Client: The target is a spore coat protein from Eubacteriales.

Target sequence: MKSGSITPSEMVCLHEILNLKNTCAVKSSALETLVSDQRLQKILEQDVASSKQQLQDIKNVLSQTNTVT

Starting binder: SPEEAAKILIEIFKEFKGNPSEKIKKGLKILKKKKKKRKEKLKGNKELQKLAERVMKQLTIDVQLDILIKEGFLEWLKKQ

Structure prediction before any mutation:
Amino acid sequence: MKSGSITPSEMVCLHEILNLKNTCAVKSSALETLVSDQRLQKILEQDVASSKQQLQDIKNVLSQTNTVT
Amino acid sequence: SPEEAAKILIEIFKEFKGNPSEKIKKGLKILKKKKKKRKEKLKGNKELQKLAERVMKQLTIDVQLDILIKEGFLEWLKKQ
């Protein structure tokens, strides 16, 4: 795994994706607590769970490269 | 699947606003441009492309949910 080979442009791109996904995950979590529609509940549950994993994956990559030394 | 979820969200949008497909189309078009731009920025790193692709693929659902919220969906739910 080439964890230390991320370029500054790639890091900026990952930060943009992280910010967008985090904002969306907060909104999905808020909706999850308010909905009674079973179709929407399933979608939100899956979206929140996937978002947690994706956010952690992005943060892990950024954490590994933020100390480019 | 993200594709099945997107179809269900369109149905929910119709129940909420009647026919919100134009705003969904605009939002998805913007997301498609961002996906293309980000894919180009990451083309030299296949592992990052795979990660970004997974995230961006699910953002289709997130964009639709964001539009629901902006159109007052949370306020509508509180009145239910």

Consultant: All structures and outcomes here are computed predictions, not measurements.

Client: True or false: A5Q/L42K/L74E would cost the binder some binding.

Consultant: True, predicted binding falls sharply. In the starting design, our reference, binder A5 rests on target I43, L42 on target E10 and C13, and L74 on target L31 and L34. The variant has no reliable pose, but charging two packing leucines plausibly spoils their fit.

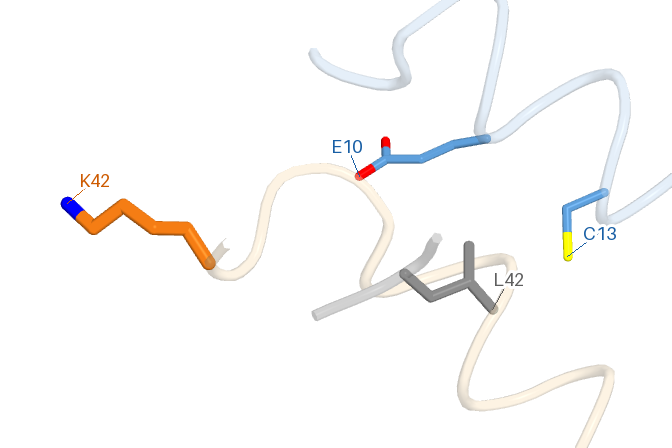
L42K laid onto the reference pose near target E10 and C13, with the old side chain gray, the new one orange and target residues blue. Dashes in these pictures mark polar contacts in a single prediction; some don't hold up in repeat predictions, and the text doesn't count them.

Client: Does I8T/L51F/L65R make the binder stick better?

Consultant: No, predicted binding is far worse. Binder I8 originally meets target R39 and I43, L51 meets target D57 and I58, and L65 meets target L44. Arginine may suit that leucine surface poorly, though the new placement is too uncertain to tell.

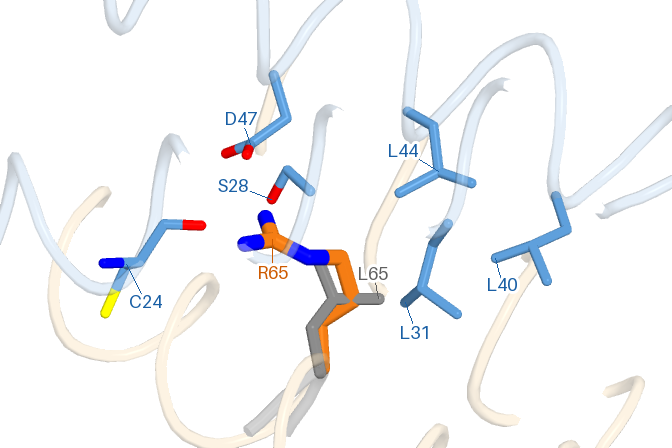
L65R laid onto the reference pose among target C24, S28, L31, L40, L44 and D47.

Client: What does L9D/D62E/F73L do to affinity?

Consultant: It greatly lowers predicted affinity, leaving no trustworthy pose. In the reference, binder L9 and F73 cover target I43 and L40 respectively, while binder D62 forms a salt bridge with target K21. Aspartate against an isoleucine is one suspect.

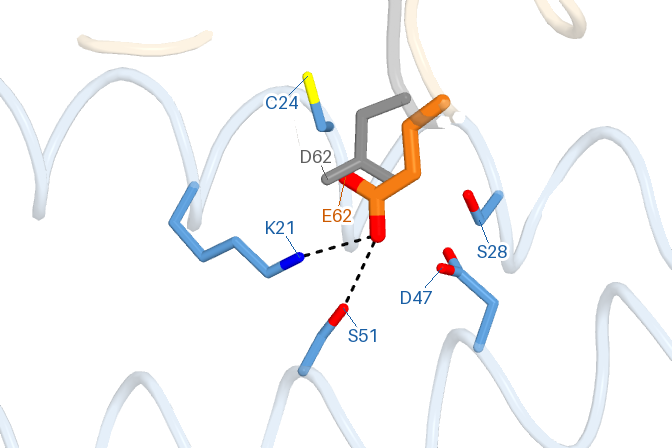
D62E with target K21, C24, S28, D47 and S51.

Client: True or false: D62A/K70H would weaken binding.

Consultant: True, predicted binding drops. Alanine still touches target C24 and removes a negative charge near target D47, but surrenders the K21 salt bridge. Binder L65 also leaves target L44. Position 70 has no steady contact either way, so losing the polar link to K21 may be the cost.

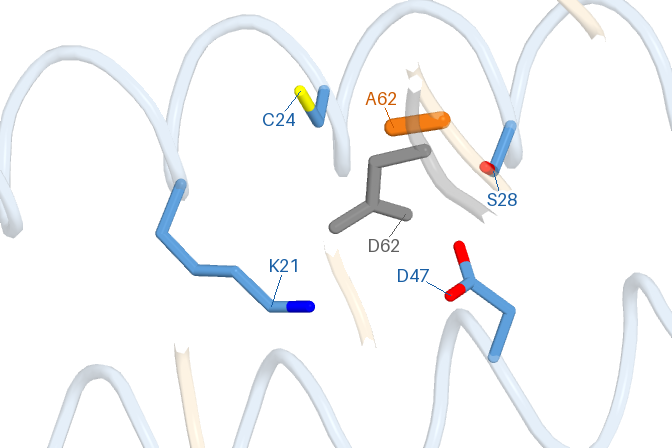
D62A with target K21, C24, S28 and D47.

Client: Does R38A/D62T/F73W improve the binder's hold?

Consultant: No, the modelled hold weakens. Threonine hydrogen-bonds to target D47 but loses K21. Alanine only grazes target C13 and I17, where arginine packed, and tryptophan loses phenylalanine's contact with target L40. Any of these losses could contribute.

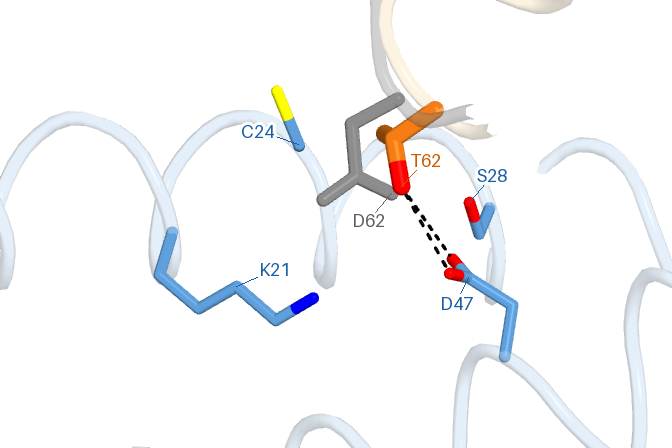
D62T with target K21, C24, S28 and D47.

Client: How does D62R/D66E/L74M affect affinity?

Consultant: Predicted affinity falls steeply. Binder D62 and D66 originally pair with target K21 and K27, and binder L74 lies against target L31 and L34. No dependable pose emerges, but arginine could turn attraction to K21 into repulsion.

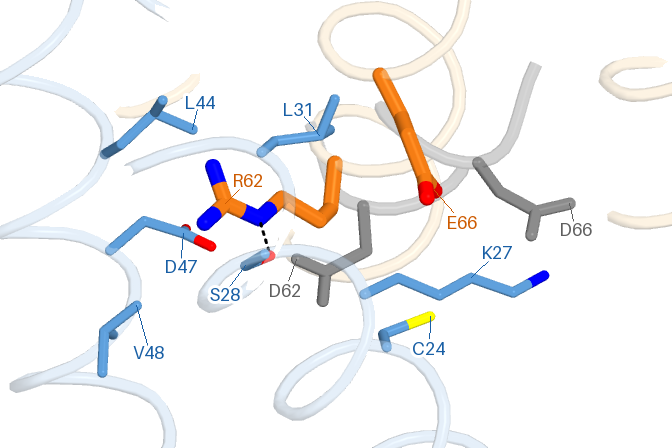
D62R/D66E with target C24, K27, S28, L31, L44, D47 and V48.

Client: True or false: I8V/E11L/E47D would cost some binding.

Consultant: False; predicted binding is retained, and the reference stays. The smaller valine keeps target I43 but loses R39. Leucine gives up a faint contact with R39, and binder position 47 brushes target S3 instead of M1. These lost contacts seem to matter little.

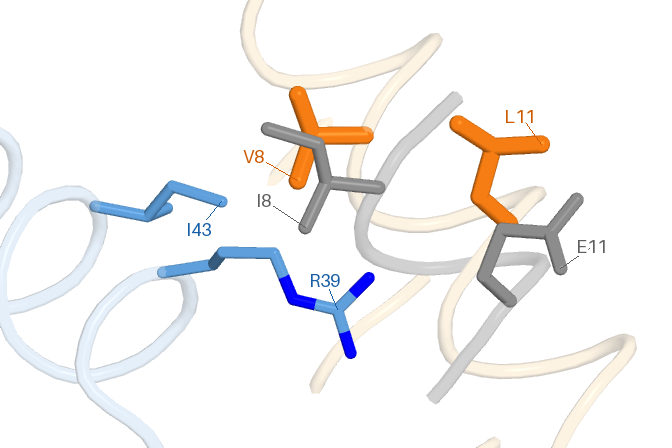
I8V/E11L with target R39 and I43.

Client: Would A5G/Q58S make it bind more tightly?

Consultant: Yes, predicted binding improves, making this the reference. In the binder's third helix, Q58 hydrogen-bonds to target D47 and Q54; serine bonds to K21 and Q54 instead. Binder L59 gains target C24, so the shorter side chain may let the helix settle better. Glycine loosens contact with target I43, and its effect cannot be separated from serine's.

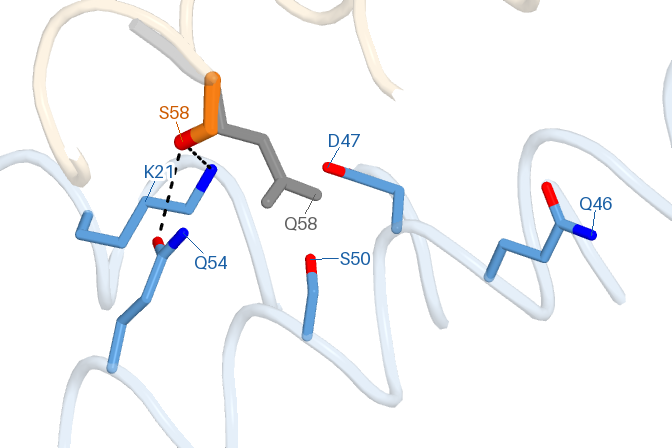
Q58S with target K21, Q46, D47, S50 and Q54.

Client: What does E47K/D62G do to affinity?

Consultant: Nothing meaningful in the prediction, so neither change is kept. Binder position 47 has no stable contact before or after. Glycine loses the salt bridge to target K21 and a hydrogen bond to target S28, but removes the charge beside target D47. Perhaps binder S58, now bonding to K21, makes that bridge dispensable.

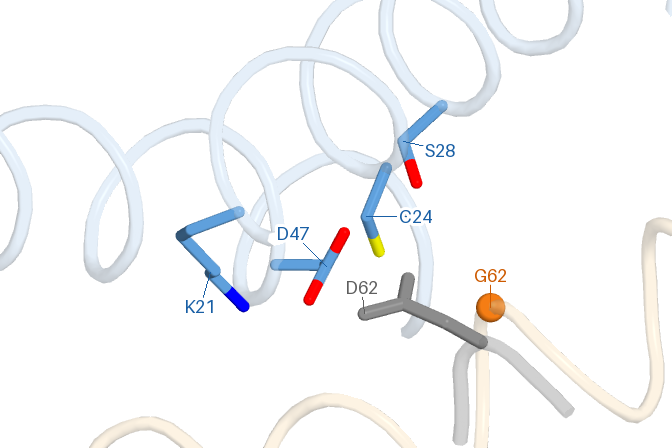
D62G with target K21, C24, S28 and D47.

Client: True or false: G5S/R38A/D62N would reduce binding.

Consultant: False; it gains predicted binding and becomes the reference. Neutral asparagine keeps target C24 and hydrogen-bonds to both K21 and D47, plausibly replacing repulsion with attraction. Serine restores packing on target I43, and binder I61 gains target D47. Alanine largely releases target C13 and I17 and loses a salt bridge to E16, which the combination tolerates.

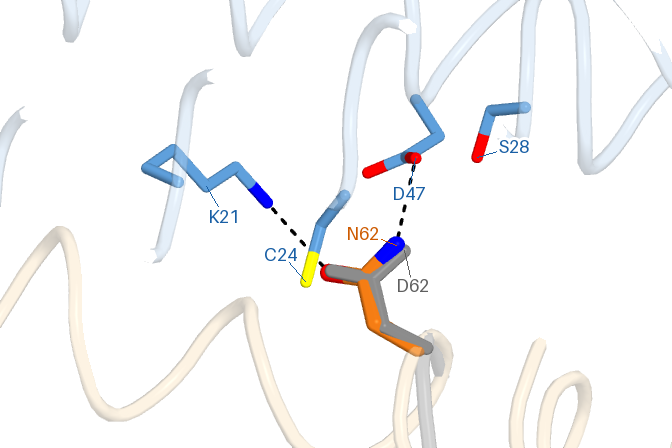
D62N with target K21, C24, S28 and D47.

Client: Does K34M/L51Y/N62H help it stick?

Consultant: No, predicted binding worsens. Histidine bonds to target S28 and D47 but loses K21. Tyrosine keeps target I58 and trades D57 for Q54, while binder R54 loses its salt bridge to D57. Binder position 34 skims target L20 either way. The two bulky rings may disturb the polar pairings along the third helix.

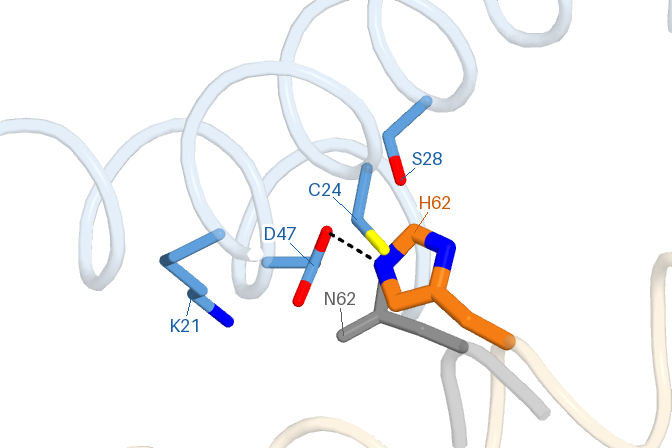
N62H with target K21, C24, S28 and D47.

Client: What happens to affinity with I10K/I12Q/G44Y?

Consultant: Predicted affinity rises, and this becomes the reference. The changed positions offer little explanation: before and after, 10 lacks a steady contact, 12 rests on target R39, and 44 grazes target E10. Elsewhere, binder S5 gains a hydrogen bond to target Q46, F13 reaches target D37, and I61 moves from target D47 to I43, while binder I8 and E15 lose R39. The first helix may be resettling.

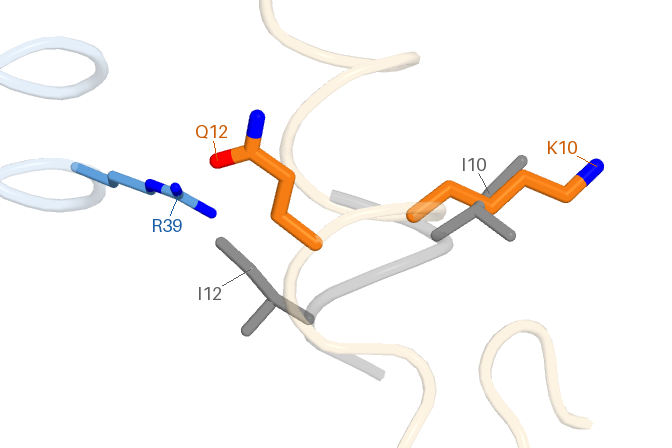
I12Q/I10K with target R39, the old binder laid onto the new pose.

Client: True or false: V55T/I69V would sacrifice some binding.

Consultant: True, modelled binding declines. Threonine retains valine's neighbours, target I17, K21, Q54 and I58, and binder position 69 still meets target L31. A hydroxyl may be unwelcome between those isoleucines, though binder R54 and I61 also lose target D57 and I43 respectively.

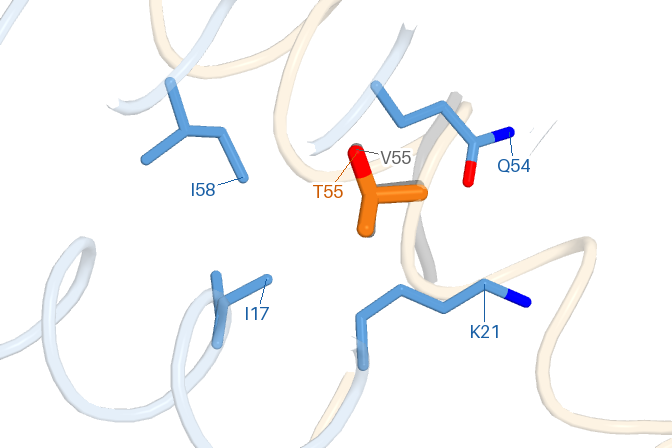
V55T with target I17, K21, Q54 and I58.

Client: Does S5H/M56I/L77W strengthen binding?

Consultant: No, predicted binding is much weaker. Histidine keeps target I43 and Q46, isoleucine keeps target I17, and tryptophan keeps target D37. Binder F13 loses D37, but the contacts do not readily explain so large a drop.

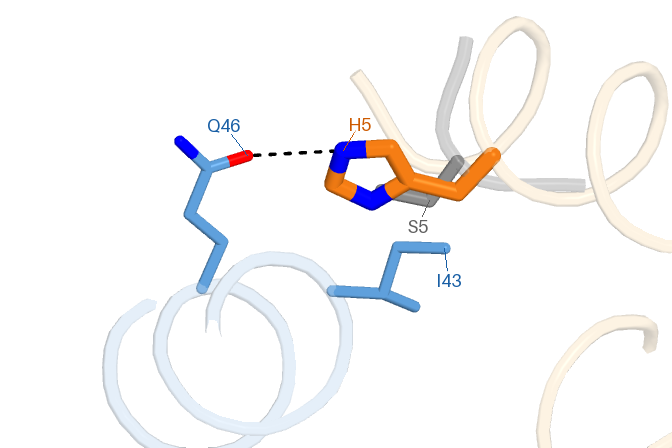
S5H with target I43 and Q46.

Client: What does S1A/I8K/I61M do to affinity?

Consultant: Predicted affinity holds steady, so the reference stands. Lysine still lies against target I43, presumably through its hydrocarbon stem. Methionine keeps I43 and adds target D47, while alanine drops a marginal contact with target Q46. Binder S5 and F13 lose some packing, possibly offsetting the gains.

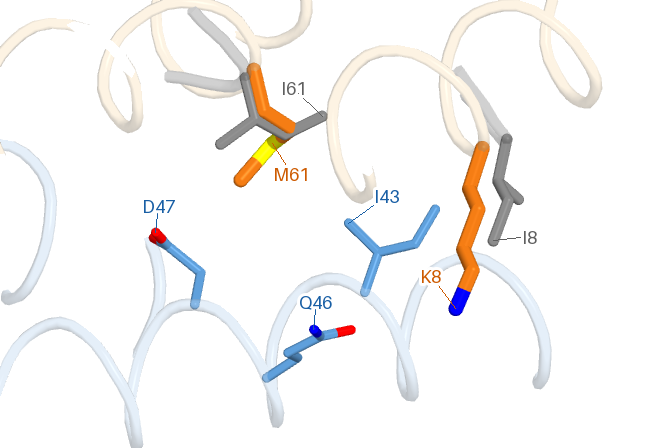
I61M/I8K with target I43, Q46 and D47.

Client: True or false: L42V/V55N/L77V would loosen the binder's grip.

Consultant: True, the predicted loss is large. Asparagine stays against target I17 and Q54 and makes a backbone hydrogen bond with K21, but loses I58. Binder position 42 keeps its partners, while 77 shifts from target D37 to L34 and V35. As with threonine, polarity at 55 may be costly, although neither design isolates it.

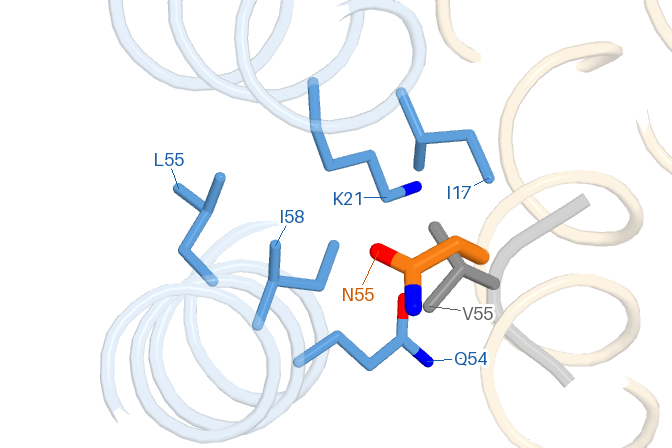
V55N with target I17, K21, Q54, L55 and I58.

Client: Which design comes out best overall?

Consultant: The one carrying A5S/I10K/I12Q/R38A/G44Y/Q58S/D62N relative to the start. It is predicted to bind far better, with a confidently modelled interface.

Final binder: SPEESAKILKEQFKEFKGNPSEKIKKGLKILKKKKKKAKEKLKYNKELQKLAERVMKSLTINVQLDILIKEGFLEWLKKQ

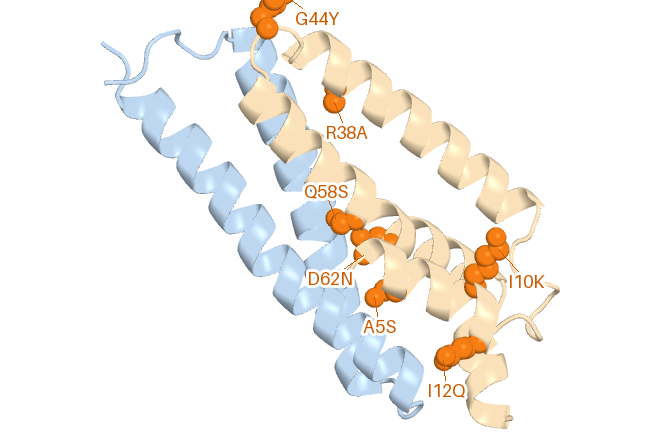
The final complex, with the target pale blue, the binder pale orange and side chains that differ from the start as orange spheres.

Client: What does this target want from a binder?

Consultant: The predictions favor a third helix with hydrophobic side chains along its length: binder L48 against target I6, L14 and V61, L51 against target I58, V55 against target I17 and I58, L59 against target C24, and I69 against target L31. Between them, they favor compact, neutral hydrogen bonders, with binder S58 and N62 serving target K21, Q54 and D47. Binder R54 and D66 supply opposite charges to target D57 and K27. On the binder's first helix, a small S5 and hydrophobic L9 cover target I43, while position 8 is more tolerant.

Since changes come in groups, the warnings are inferences. The predictions argue against polar residues at binder position 55, bulky ones at 5, 51 and 62, and charges replacing the leucines at 9, 42, 65 and 74.